Researcher: The target is a bacterial four helix bundle protein: MPGQALEKRTKAFAVRVIRFVESLSLSRAMESVRVQLIRAATSIGANYREANRAESKKDFLHKVSIVGKEASETFYWLELMDALGLGDSAERMALIQECNESVAIFTRIGRTLKTRLSRSRSRLGLGRGRRKERSSDRGTQTQP

The starting minibinder has 63 residues: MEEEKKLSREALILYLFVYAYVKNFPDADEGEIEELLEELAKGFGDITPEDVEIIKRLVLESR

Structure prediction before any mutation:
Amino acid sequence: MPGQALEKRTKAFAVRVIRFVESLSLSRAMESVRVQLIRAATSIGANYREANRAESKKDFLHKVSIVGKEASETFYWLELMDALGLGDSAERMALIQECNESVAIFTRIGRTLKTRLSRSRSRLGLGRGRRKERSSDRGTQTQP
Amino acid sequence: MEEEKKLSREALILYLFVYAYVKNFPDADEGEIEELLEELAKGFGDITPEDVEIIKRLVLESR
Repeated sequence: MPGQALEKRTKAFAVRVIRFVESLSLSRAMESVRVQLIRAATSIGANYREANRAESKKDFLHKVSIVGKEASETFYWLELMDALGLGDSAERMALIQECNESVAIFTRIGRTLKTRLSRSRSRLGLGRGRRKERSSDRGTQTQP
Repeated sequence: MEEEKKLSREALILYLFVYAYVKNFPDADEGEIEELLEELAKGFGDITPEDVEIIKRLVLESR
């Protein structure tokens, strides 16, 4: 089912990250990085799943933008582990590749949707201040 | 689907996203979907025009 495939893929990625991190013997100084990596990685799929249940395009855009930010943070933590040579090299590189594809996709999508939503709101006058809704014939409307 | 197997790695992810997007917003007209897909594809270095045409066809046929 293509409609659920990306939810399954982002969930599988999160599981892979958790298993990778749990296989590591990390110093106490690195425990914060472990916690942050897992939190960010699991948030990718969680927020994407919520995006697919959004009530409006604005709500959808908001959730997708969060997905992009979480993917970018996850990528940074994985790059840090790569710089330190932590864990199995092949699995680490596979996670980095998968994460990089997620960053590219969701960051681009978020920017594109944000730009399109802003153009729509500007044409309707929604992106202007409230001063414009006076007796002007273009009144301000709040639209999702 | 044999056409899905022709997609590059990035193009497959884009297809899955756009498919889900259309399911979430079924009132989007065909022109909006095509424009969105083309805008998204421009940001991906490995997505070819052939990939875009495959994705477009697959998404629109699924509506």

Where do they meet?

Modeller: Binder helix 1 lies against target residues P2, A5, R9, F60, I105 and I109, and the following loop reaches target K57. Binder helix 2 covers target I109 and T112, beside an arginine-rich stretch running from R108 to R119. All structures and binding outcomes here are computed predictions, not measurements.

Researcher: What is the expected outcome of E4D/G43Y relative to the start?

Modeller: Binding is predicted to be greatly impaired, so the start remains the working design. Binder E4 only grazes target P2, while G43 makes a backbone hydrogen bond with target R108. The variant has no reliable pose. Tyrosine may crowd that close approach, but the mutations cannot be separated.

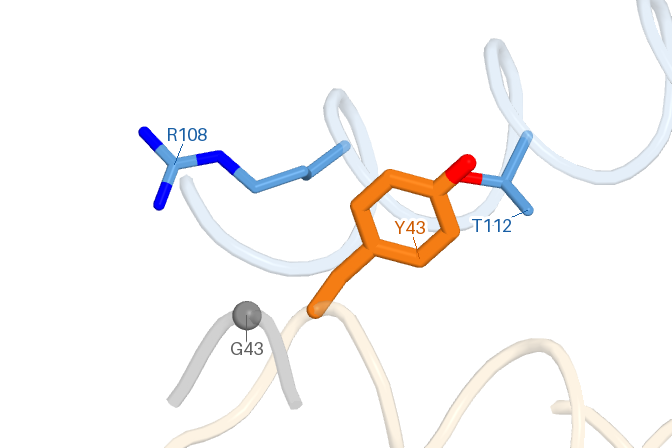
G43Y near target R108 and T112, with the old side chain gray, the new one orange and target residues blue. The close-ups each come from a single predicted structure, whose polar contacts are dashed; only those that persist from model to model count as bonds in the text.

Researcher: Is I13E/F44V affinity-enhancing, affinity-reducing or neutral?

Modeller: Affinity-reducing, by prediction. Binder I13 rests against target R9 and I105, and F44 against target I105 and R108. The new arrangement is uncertain, but adding a charge and removing a ring plausibly strips nonpolar cover from I105.

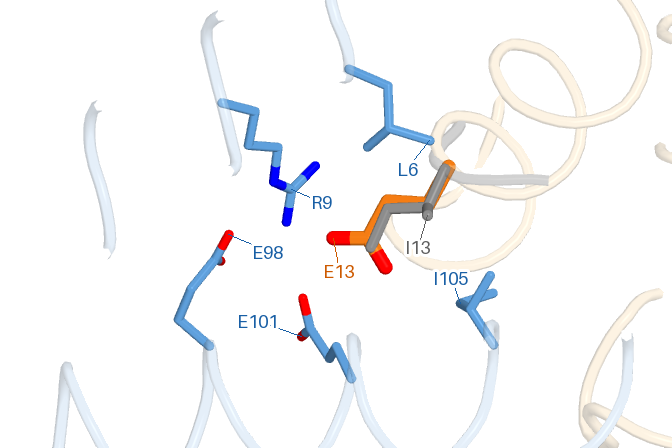
I13E laid onto the earlier pose, near target L6, R9, E101 and I105.

Researcher: Does binding get worse or better with Y15L/L36S?

Modeller: Far worse, the prediction says, with no dependable placement. Binder Y15 lies against target P2, and L36 against target R116. Both replacements are smaller and serine is polar, so both helices may lose packing.

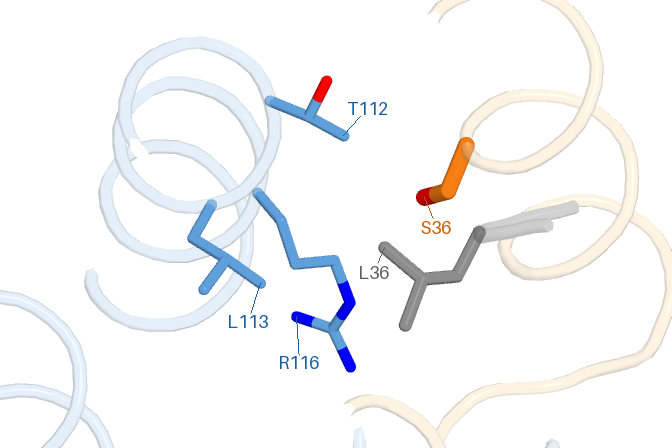
L36S near target T112, L113 and R116.

Researcher: True or false: R9K/L16Y binds less tightly than the working design.

Modeller: False; it is predicted to bind more tightly and becomes the working design. Binder K9 keeps the salt bridge to target E101 without the old arginine's close approach to target R9. Binder Y16 retains target P2 and A5 and adds L6. Less repulsion, broader packing or both could outweigh the lost hydrogen bond from binder N24 to target N52.

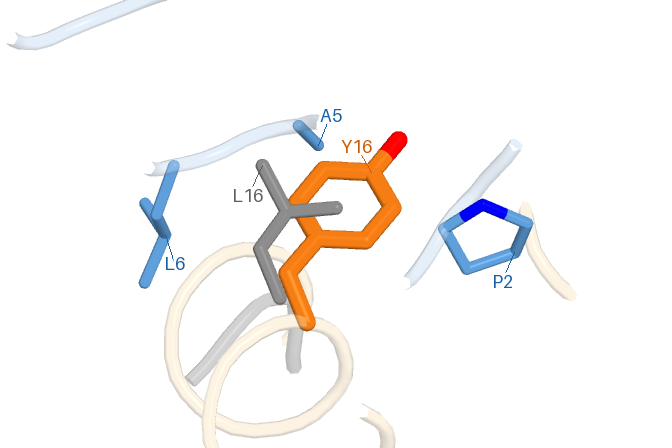
L16Y near target P2, A5 and L6.

Researcher: Tell me if N24R/E30D compromises binding.

Modeller: No, predicted binding is about the same, and neither mutation is kept. Binder R24 still touches target N52 and adds a hydrogen bond to the target's A54 backbone. Binder position 30 has no lasting contact either way. Packing lost between binder Y16 and target L6, and binder E39 and target R116, may offset the new bond.

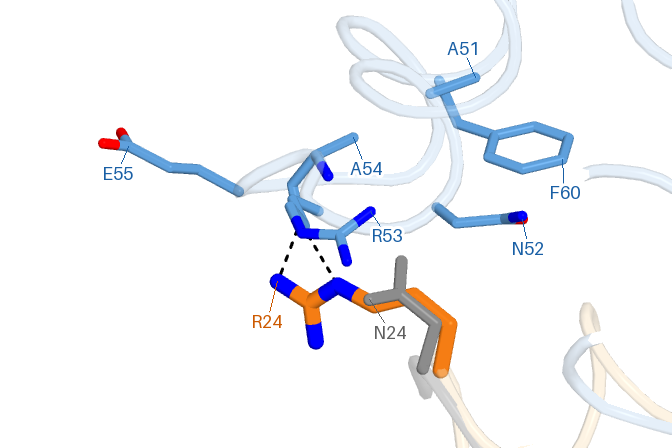
N24R near target N52, R53 and A54.

Researcher: Will the target be bound less tightly after F25L/E39R?

Modeller: Yes, far less tightly in the prediction, which settles on no clear pose. Binder F25 covers target S56, K57 and F60, while E39 forms salt bridges with target R116 and R119. Arginine would turn that attraction into repulsion, and leucine offers less surface than the ring. Either could matter.

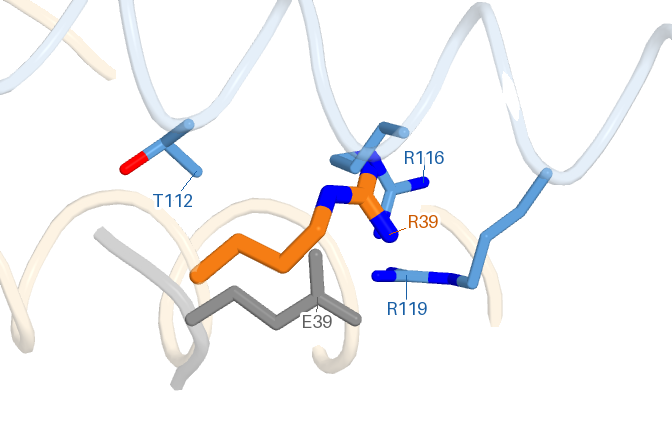
E39R laid onto the earlier pose, near target T112, R116 and R119.

Researcher: What outcome is expected for I13Q/E39D?

Modeller: Binding is expected to be impaired. Binder Q13 gains a hydrogen bond to target R9 and keeps I105, but loses isoleucine's contact with target L6. The shorter binder D39 loses both salt bridges, and binder L36 comes away from target R116. That loosening of helix 2 may be the cost.

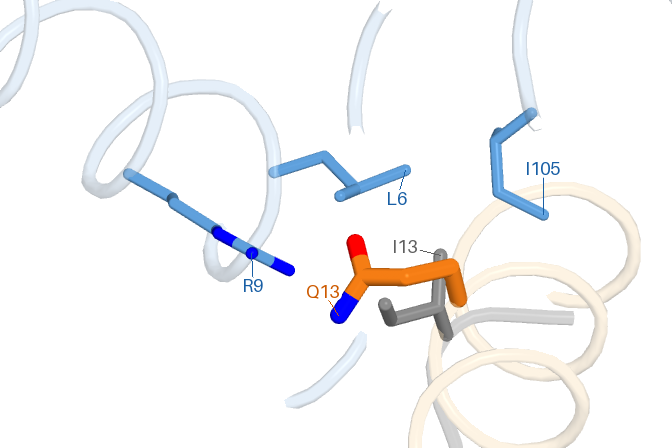
I13Q near target L6, R9 and I105.

Researcher: How would you classify Y15V/A20G/Y21H?

Modeller: As strongly affinity-reducing in the prediction. Binder Y15 and Y21 rest on target P2 and F60 respectively, while A20 only brushes the target. With no trustworthy new pose, I can only infer that smaller side chains give up packing, or that flexible glycine destabilizes helix 1.

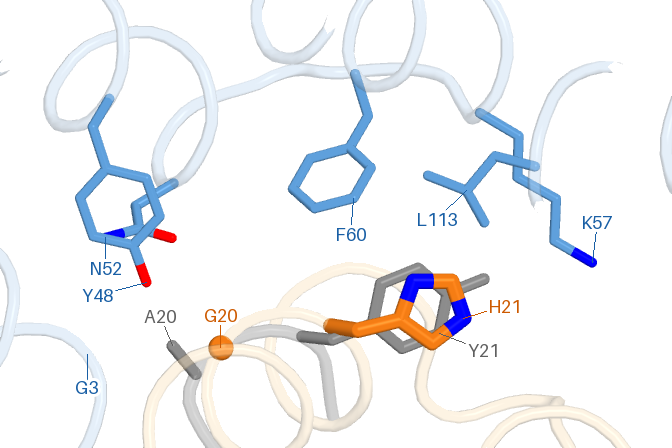
Y21H and A20G near target G3, Y48, N52 and F60.

Researcher: Is binding worse or better with I13N/Y16W/G43E?

Modeller: Better, as modelled, and all three join the working design. Binder N13 trades packing against target L6 and R9 for a hydrogen bond to R9, keeping I105. Binder W16 covers the same residues as tyrosine. Binder E43 replaces glycine's backbone hydrogen bond with packing along target R108 and R111 and a salt bridge to R111. Binder F44 also gains target I109. Polar partners seem to suit these arginines, though no single mutation can take the credit.

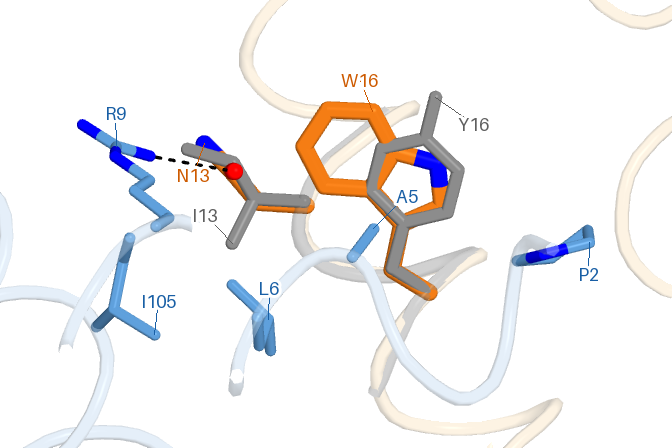
Y16W and I13N near target P2, A5, L6, R9 and I105.

Researcher: True or false: N24R/E39D weakens binding.

Modeller: False; computed binding is tighter, and both are kept. Binder R24 retains target N52, adds R53 and hydrogen-bonds to the A54 backbone. This time binder D39 preserves glutamate's packing and its salt bridges to target R116 and R119. Both mutations appeared earlier in variants that brought no gain, so their effects seem to depend on the surrounding sequence.

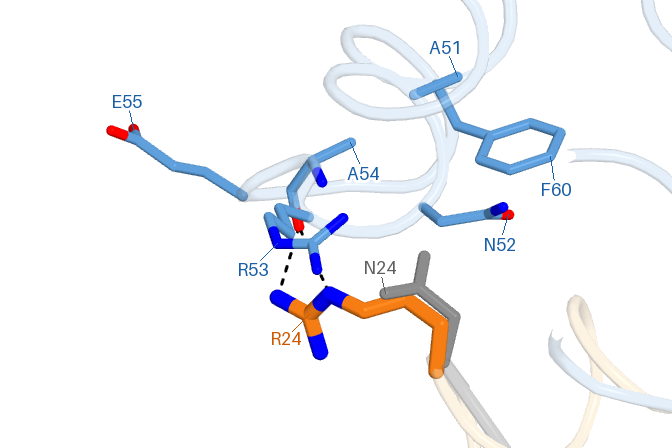
N24R near target N52, R53, A54 and E55.

Researcher: Does A28M/S62A compromise binding?

Modeller: It doesn't; it strengthens predicted binding, and both carry forward. Binder A28 had no stable contact, whereas the longer methionine reaches from the loop to target K57, probably along its hydrocarbon stem. Binder position 62 makes no steady contact before or after, though alanine might stabilize helix 3. Meanwhile binder Y21 gains target L113, and binder F17 loses target Y48.

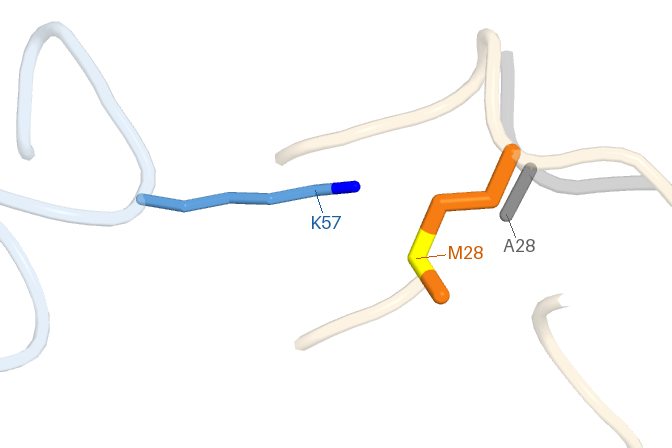
A28M near target K57.

Researcher: Will the target be held less tightly after N13D/L36F/L40F?

Modeller: Yes, predicted binding is far weaker. Yet binder D13 turns the hydrogen bond with target R9 into a salt bridge, both phenylalanines add target L113 to the leucines' contacts, and binder Y21 gains target K57. Against that, binder R24 loses packing with target N52 and R53, and binder E43 with target R108. The bulkier rings may shift the binder, but the contacts don't explain so large a drop.

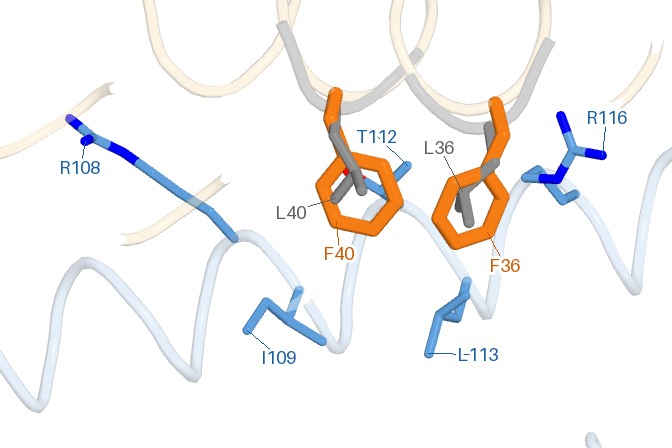
L40F and L36F near target I109, T112, L113 and R116.

Researcher: Give the expected outcome of K23Q/D46G.

Modeller: Binding is expected to be comparable, so the working design stands. Binder Q23 just grazes target G3, where lysine had no steady contact, and binder position 46 stays unengaged. The interface hardly changes.

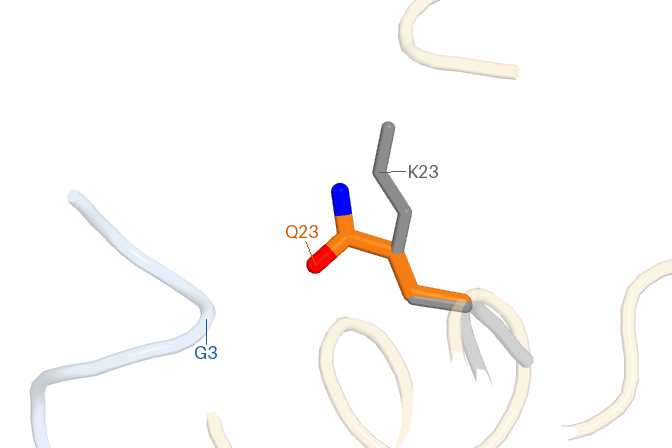
K23Q near target G3.

Researcher: Classify W16Y/I47V for affinity.

Modeller: Predicted neutral, and not adopted. Binder Y16 covers target P2, A5 and L6 as tryptophan does, and neither residue at binder position 47 holds a contact. Binder E43 gains a backbone hydrogen bond with target R108, without evident benefit.

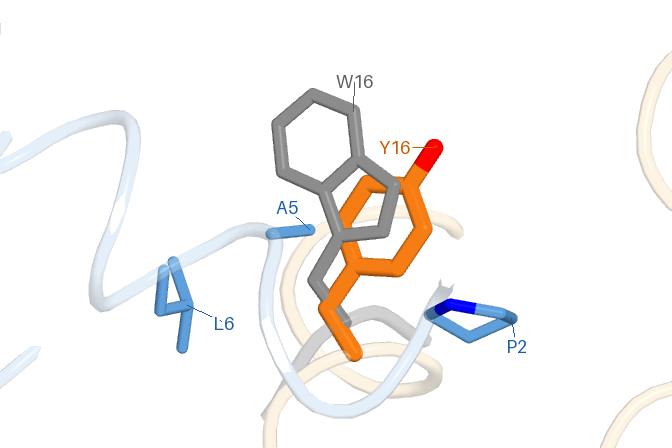
W16Y near target P2, A5 and L6.

Researcher: Does W16Y/I33V make binding worse or better?

Modeller: Neither, by prediction, so nothing carries forward. Tyrosine again keeps tryptophan's partners, and binder position 33 has no regular contact in either form. Binder R24 loses its packing against target R53, apparently at little cost.

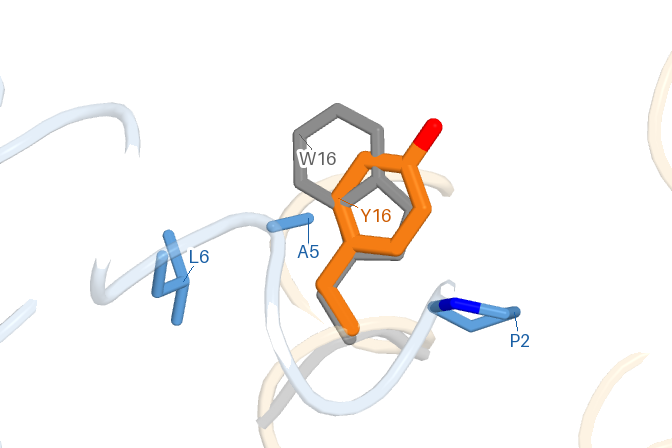
W16Y beside target P2, A5 and L6.

Researcher: True or false: Y15Q/E43Q/F44L binds less tightly than the working design.

Modeller: True, much less tightly as modelled. Binder Q15 scarcely reaches target P2, where tyrosine rested. Uncharged binder Q43 keeps target R108 but loses R111 and its salt bridge. Binder L44 stays against target R108 and adds a backbone hydrogen bond there, but loses I109. Together these losses probably outweigh that bond and a new contact between binder Y21 and target K57.

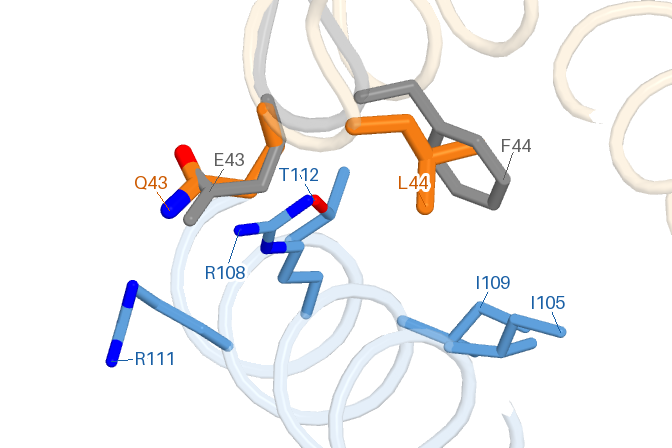
E43Q and F44L near target R108, I109 and R111.

Researcher: Tell me whether W16Y/E35D compromises binding.

Modeller: No, predicted binding is intact but no better, and the working design stays. Binder Y16 again keeps target P2, A5 and L6. Binder E35 by now only skims target R116 and R123, and D35 makes a backbone hydrogen bond with R116, which seems to matter little.

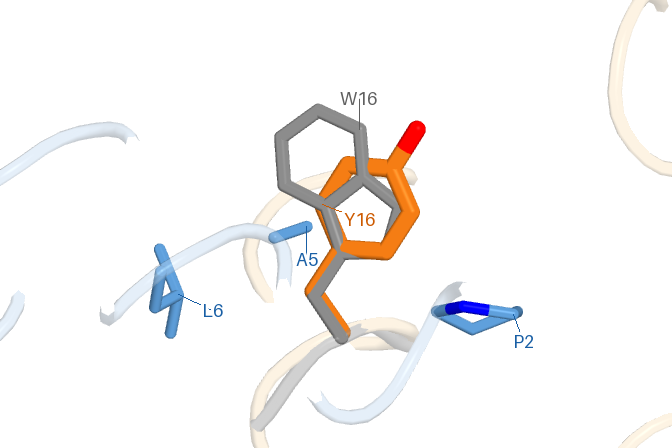
W16Y with target P2, A5 and L6.

Researcher: Which design is best overall?

Modeller: The one carrying R9K/I13N/L16W/N24R/A28M/E39D/G43E/S62A. It is predicted to bind far better than the start, with a confidently modelled interface. Its sequence is: MEEEKKLSKEALNLYWFVYAYVKRFPDMDEGEIEELLEDLAKEFGDITPEDVEIIKRLVLEAR

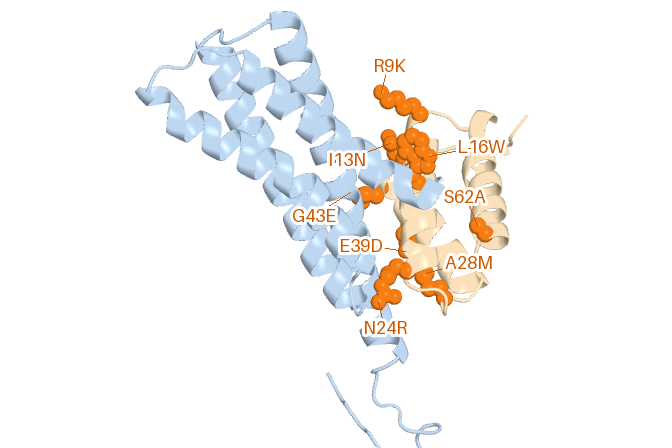
The final complex, with the target pale blue, the binder pale orange and side chains that differ from the start as orange spheres.

Researcher: What does this target want from a binder?

Modeller: The predictions favor an aromatic face along binder helix 1 and the following loop. Binder Y15, W16 and Y19 cover the target's N-terminal residues, with tyrosine serving about as well at 16, while binder F17, Y21 and F25 gather around target F60. From helix 2, binder L40 and F44 cover target I109, and binder L36 lies against target R116.

Around that packing, they favor complementary polar groups: acids at binder 10, 39 and 43 for target R108, R116, R119 and R111, lysine at binder 9 for target E101, and asparagine at binder 13 for target R9. Long side chains, binder R24 and M28, extend the contact along target N52 to K57.

They disfavor variants that shrink the aromatics at binder 15, 21, 25 or 44, put an acid at 13, serine at 36, arginine at 39 or tyrosine at 43, or enlarge both 36 and 40. Each of those mutations came with others, so these warnings apply to combinations and are only suggestive for single residues.